# A helical minibinder against methionine--tRNA ligase

The target is a methionine--tRNA ligase from Bacteria candidate phyla, possibly a single domain: MISIDEFKKTELKVGKVLKVEEIEGLDKLYKLTVDLGEEKPRTILAGVKQFLKPKDLKNKNIVVVANLEPKEVRGVLSEGMLLAAEDEKGQPTLISPVAKVSPGTVIR

The starting binder has 69 residues: GRERERERERLIREIRRRLAEALREEGVSEYLIRIFQGLAPLYAADDDDPEEALRAALAEYRRWARRNQ

Structure prediction before any mutation:
Amino acid sequence: MISIDEFKKTELKVGKVLKVEEIEGLDKLYKLTVDLGEEKPRTILAGVKQFLKPKDLKNKNIVVVANLEPKEVRGVLSEGMLLAAEDEKGQPTLISPVAKVSPGTVIR
Amino acid sequence: GRERERERERLIREIRRRLAEALREEGVSEYLIRIFQGLAPLYAADDDDPEEALRAALAEYRRWARRNQ
């Protein structure tokens, strides 16, 4: 059970994936460049590399938890988390708006 | 290689499981537990030791929780 006030502590936004890169030595993570409607795009590391290909992500709208503390991995600063739905096999699939919305649109 | 990738897969699953157990004992909602479990691949990439990776993940949750009281 969760209160509405606790839910509101997380900031969920639509992001648009502009670029998907691999980083040598990081076998589980993609480096995503994500437009969140801010002055500059964010870098977000996403643990979906073994399940999704860059074409499944590039130019897609995604759901981002936007108010996590930055986490540095191998010199790359990750500034958010991609949310995914897991199927019955535990494999992630993207969550995206059905209709077109702009990057940075608040999800509530 | 393939062996190191399988070791990292196991580490990610262990971090997710142990993080959930620890946060449930602290009374944290399943909603927030699931969100912080999503960071397990980052912690597994940063440290091969499951105890240290778990400690780092718990510390991050606690800092976030204090900031968002």

The binder's first helix faces target D27, K28 and Q50. Its second lies across a largely nonpolar surface, including target F7, L45, L68 and M81, and reaches K71. Its third meets target K9 and E69. All structures and binding effects described here are computational predictions, not measurements.

Each step modifies the best design so far and is compared with it. Substitutions always refer to the binder.

## Step 1: E9->L, P41->L, R67->N

Binder E9 pairs with target K28 and hydrogen-bonds to Q50, P41 rests on target G47, and R67 pairs with target E69. The prediction for these substitutions: a much worse binder. No reliable pose emerges, plausibly because two salt bridges are removed at once.

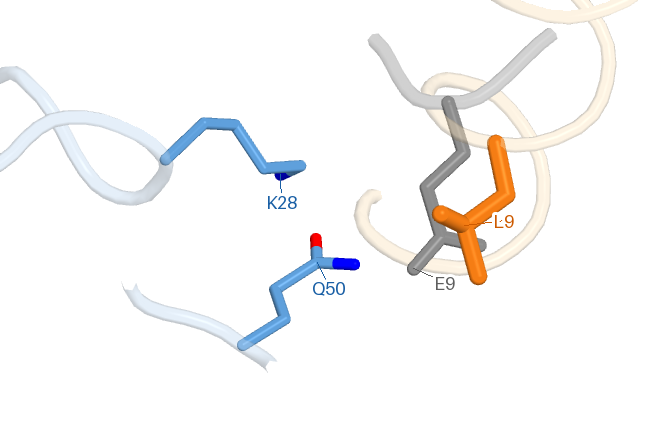
E9->L beside target K28 and Q50, with the old side chain gray, the new one orange and target residues blue. Here and below, any dashes link polar atoms that lie close in one sampled model; the description keeps to bonds found in a majority of the models.

## Step 2: L39->F, R67->M

Binder L39 lies against target L68 and M81, and R67 pairs with target E69. Bearing these substitutions, the binder is predicted to bind far less strongly. Its placement is uncertain. The ring may crowd the site, and methionine cannot replace arginine's charge.

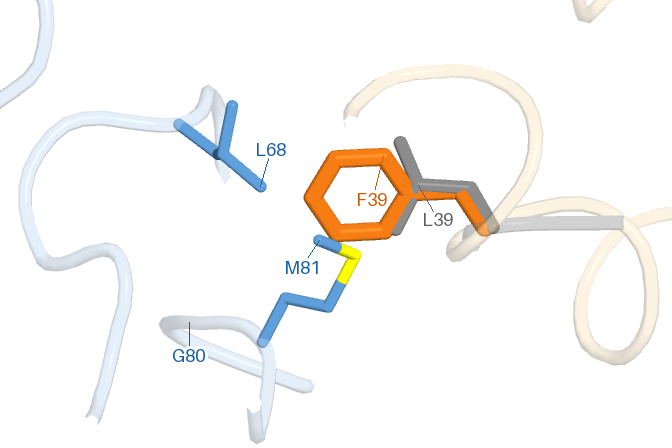
L39->F, overlaid on the earlier pose, near target L68 and M81.

## Step 3: S29->M, G38->L

Binder S29, in a loop, hydrogen-bonds to target E6, while G38 grazes target M81. After these substitutions, the binder is expected to bind much more loosely. The model finds no dependable arrangement; losing the hydroxyl or adding bulk where glycine sat could be responsible.

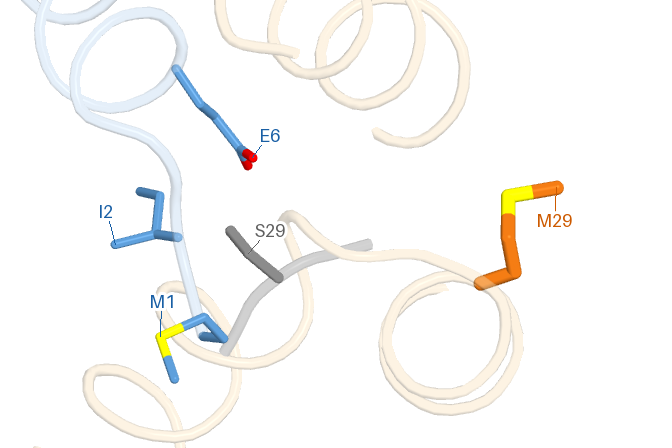
S29->M, overlaid on the earlier pose, near target I2 and E6.

## Step 4: E60->Y, W64->F

Binder E60 only skims target E69 and K71. W64 packs against target K9, T10 and L68 and hydrogen-bonds to the N67 backbone. With these substitutions, the binder is predicted to rank above the best design so far, still the starting sequence, and both carry forward.

Y60 lies against target E69 and hydrogen-bonds to its backbone. F64 keeps the K9 contact, while binder L39 loses target L68. Replacing an acid near E69 with a hydrogen-bonding ring may outweigh the lost tryptophan contacts, though neither substitution is tested alone.

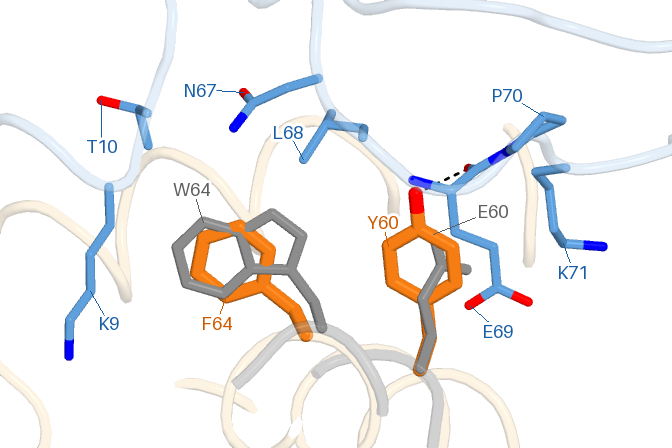
W64->F and E60->Y among target K9, T10, N67, L68 and E69.

## Step 5: Y43->F, D46->E

Binder Y43 packs against target K71, and D46 forms a salt bridge with it. The predicted result: a better binder, so both substitutions are kept.

F43 still covers K71, suggesting that the hydroxyl is dispensable, and binder L39 regains target L68. E46 only brushes target K71 through R74 here, although later models show it bridging to K71. These contacts do not clearly explain the gain.

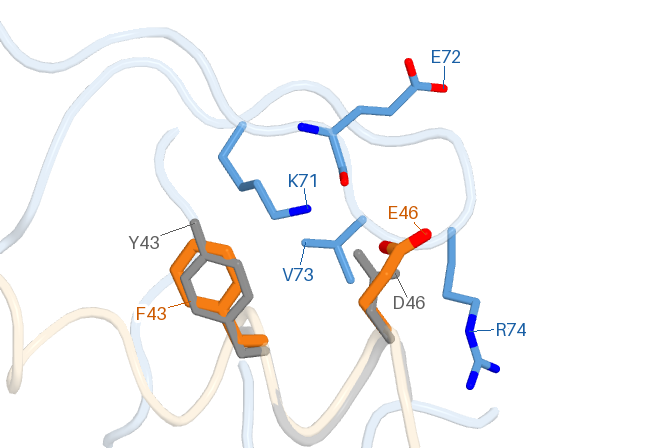
D46->E and Y43->F beside target K71, E72, V73 and R74.

## Step 6: G1->S, E9->D, L39->Q

Binder G1 has no lasting target contact, E9 engages target K28 and Q50, and L39 touches target L68 and M81. Bearing these substitutions, the binder is predicted to bind more strongly, and all three are retained.

S1 remains free, D9 keeps the salt bridge and hydrogen bond, and Q39 packs where leucine did. Binder R16 loses its bridge to target E86. The source of the improvement is unclear.

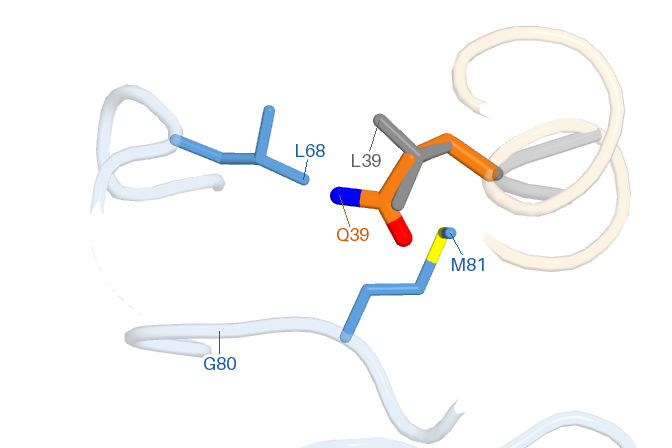
L39->Q against target L68 and M81.

## Step 7: D9->E, F43->Y, A57->L

Binder D9 bonds with target K28 and Q50, F43 covers target K71, and A57 makes no persistent contact. After these substitutions, the binder is expected to bind far more loosely, and no trustworthy complex results. E9 and Y43 both occur in earlier, well-placed designs, so L57 may be disturbing the binder's own packing.

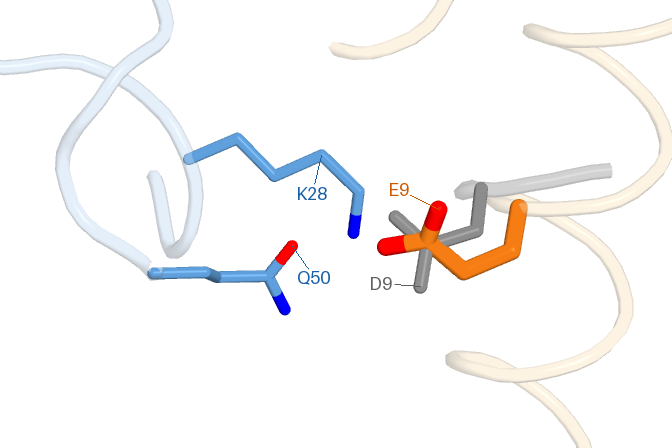
D9->E beside target K28 and Q50.

## Step 8: E5->W, E46->L

Binder E5 sits against the like-charged target D27 and forms a backbone hydrogen bond with K28. E46 pairs with target K71. With these substitutions, the binder is predicted to rank far below the best design so far. Its position is unresolved; the bulky indole or the lost salt bridge may outweigh any relief of repulsion.

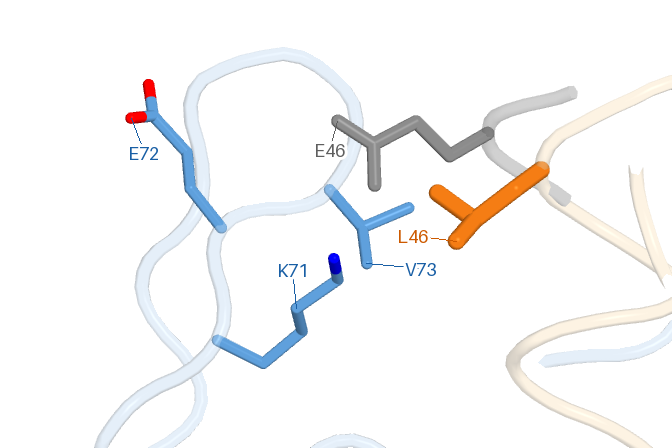
E46->L near target K71, E72 and V73.

## Step 9: E46->R, Y60->F

Binder E46 pairs with target K71, and Y60 hydrogen-bonds to the target E69 backbone. The computed outcome: a much worse binder, with no settled pose. Arginine would bring positive charge toward K71, and phenylalanine lacks the hydroxyl, so either could contribute.

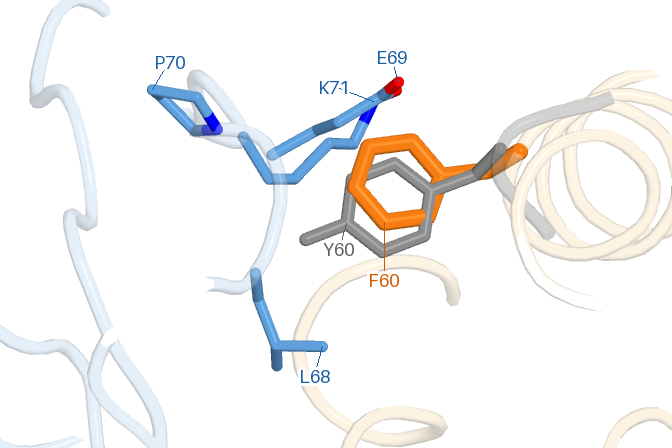
Y60->F beside target L68, E69, P70 and K71.

## Step 10: E5->L, F43->L

Binder E5 contacts target D27 and K28, and F43 rests on target K71. Bearing these substitutions, the binder is expected to bind much less strongly.

L5 packs against target D27, K28 and Q50, but L43 hardly reaches K71, and binder R8 loses its bridge to D27. Leucine may cover lysine's aliphatic stem less well than a flat ring does.

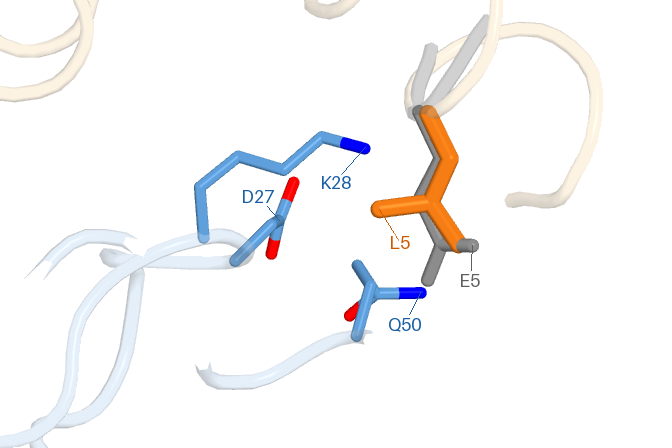
E5->L against target D27, K28 and Q50.

## Step 11: E5->D, Q39->N

Binder E5 lies by target D27 and K28, and Q39 packs against target L68 and M81. After these substitutions, each removing a methylene, the binder is predicted to bind more loosely.

D5 gains a bridge to K28 but remains near D27, and binder R16 recovers target E86. N39 scarcely touches L68 and M81, suggesting that the added ion pairs do not make up for lost packing.

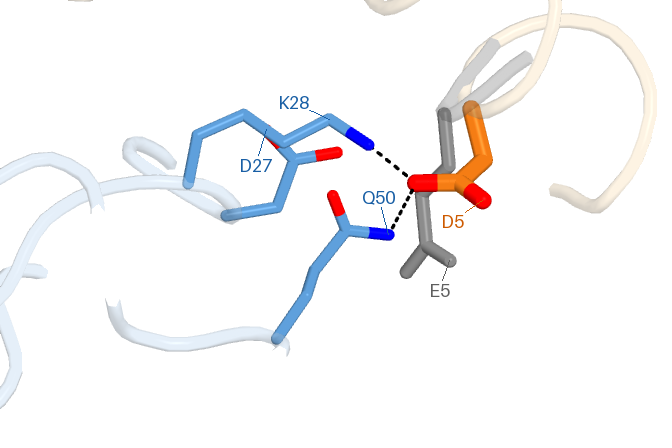
E5->D beside target D27, K28 and Q50.

## Step 12: F43->L, Y60->L

Binder F43 and Y60 lie against target K71 and E69, respectively. With these substitutions, the binder is expected to rank far below the best design so far. It cannot be placed reliably, perhaps because this target loop loses both rings and a backbone hydrogen bond.

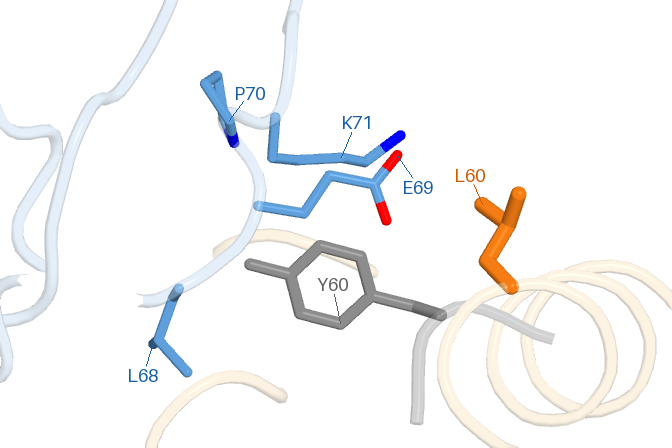
Y60->L, overlaid on the earlier pose, near target E69 and K71.

## Step 13: Y31->T, F43->Q

Binder Y31 packs against target I2, F7 and T10 and hydrogen-bonds to T10. F43 covers target K71. The prediction: a much worse binder, with an uncertain binding mode. Threonine is probably too short to span tyrosine's patch, and position 43 again lacks a ring.

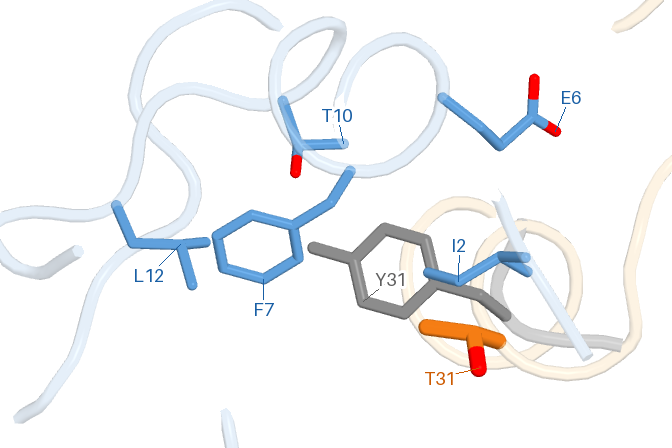
Y31->T, overlaid on the earlier pose, near target I2, F7 and T10.

## Step 14: I12->S, L32->Q, G38->L

Binder I12 grazes target K28, L32 packs against target E6, and G38 skims target M81. Bearing these substitutions, the binder is predicted to bind far less strongly. No convincing pose appears. Two nonpolar side chains turn polar, which may loosen the fold, and L38 recurs from step 3, again without being isolated.

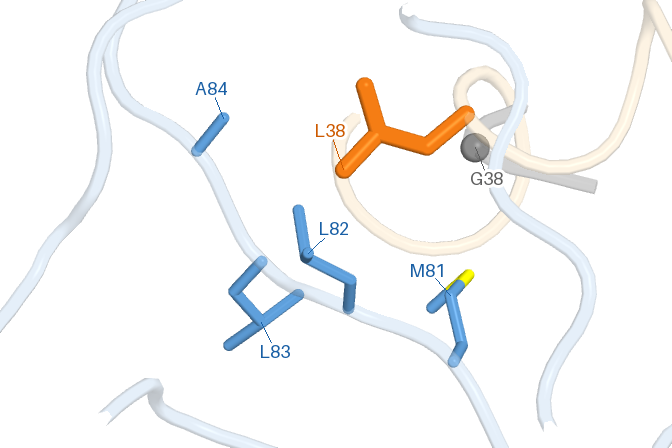
G38->L near target M81, L82, L83 and A84.

## Step 15: R4->K, L32->A

Binder R4 brushes target D27, and L32 rests on target E6. After these substitutions, the binder is expected to bind much more loosely.

Neither new residue holds a target contact. Binder E46 gains a hydrogen bond to the target R74 backbone, but Y31 loses its bond to target T10, and F64 and N68 leave target K9. L32 may help seat this whole edge of the interface.

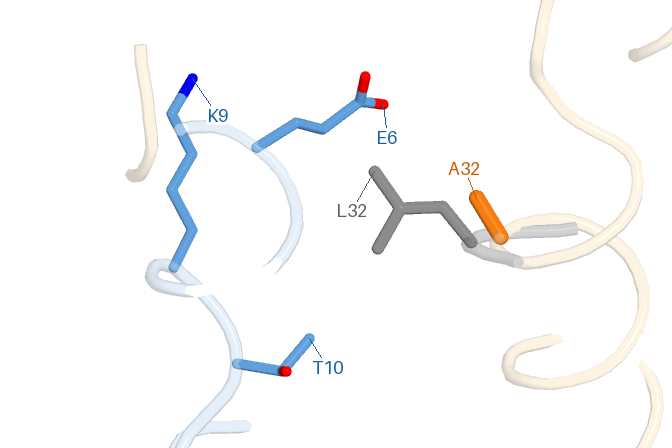
L32->A near target E6, K9 and T10.

## Step 16: G38->F, P41->D, E46->D

Binder G38 skims target M81, P41 sits on target G47, and E46 pairs with target K71. With these substitutions, the binder is predicted to rank below the best design so far.

F38 reaches target E86, D41 makes no lasting contact, and D46 switches its bridge to target R74 while packing against L26 and V73. Binder L42 trades target V73 for L29, and E5 and R8 lose contacts with target D27. The binder appears to shift, with the new contacts failing to compensate.

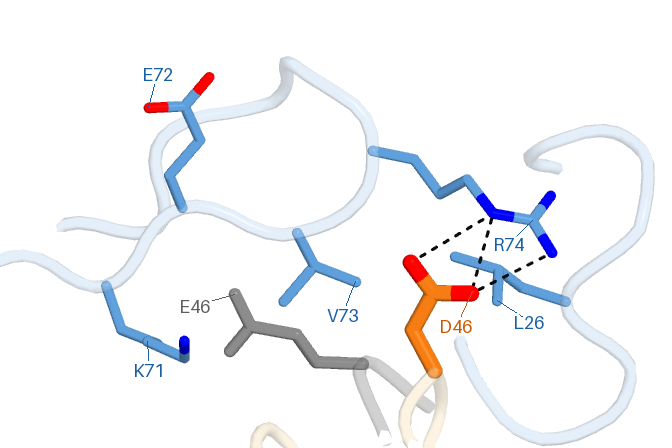
E46->D among target L26, K71, V73 and R74.

## Step 17: Q39->M, R63->S, F64->I

Binder Q39 touches target L68 and M81, R63 pairs with target E69, and F64 packs against target K9 and L68. The modelled outcome: a much worse binder.

M39 moves to target K71, I64 moves to E69, and S63 only grazes E69. Binder R16 regains target E86, but F36 loses target L68. Uncovering L68 and removing an E69 salt bridge probably both contribute.

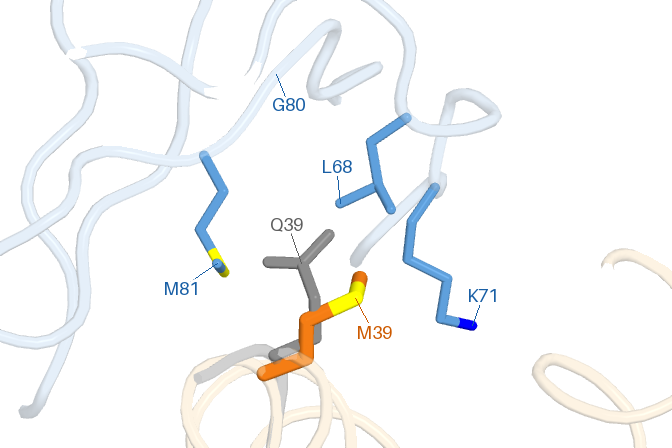
Q39->M among target L68, K71 and M81.

## The resulting design

The best design overall comes from step 6 and carries G1->S, E9->D, L39->Q, Y43->F, D46->E, E60->Y and W64->F. It is predicted to bind far better than the start, with a confidently modelled interface.

Its sequence is: SRERERERDRLIREIRRRLAEALREEGVSEYLIRIFQGQAPLFAAEDDDPEEALRAALAYYRRFARRNQ

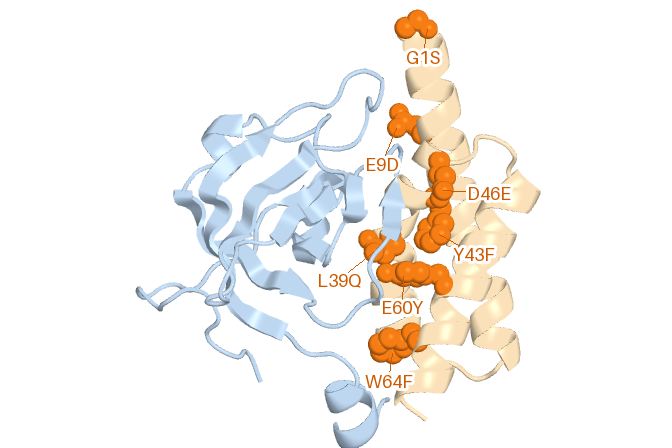
The final complex, with the target pale blue, the binder pale orange and side chains that differ from the start as orange spheres.

## What the target wants

Because substitutions come in groups, preferences at single positions remain inferences. On the binder's second helix, the predictions favor Y31 against target I2, F7 and T10, leucine at 32 against target E6, and nonpolar I35, F36 and L42 over target M81, L68 and V73. Position 39 fares best as glutamine, with leucine workable; designs with asparagine, methionine or phenylalanine fall behind.

Around target E69 and K71, they favor phenylalanine at binder position 43, glutamate at 46, a hydrogen-bonding tyrosine at 60 and arginines at 63 and 67, with F64 nearby covering target K9 and L68. On the first helix, they favor R8 facing target D27 and an acid at 9 facing target K28 and Q50. Binder E5 is best retained despite its like-charged neighbor.

The predictions argue against removing these charge pairs, replacing the rings at 31, 43, 60 and 64 with nonaromatic side chains, shrinking L32, giving up S29 or P41, and adding bulk at G38.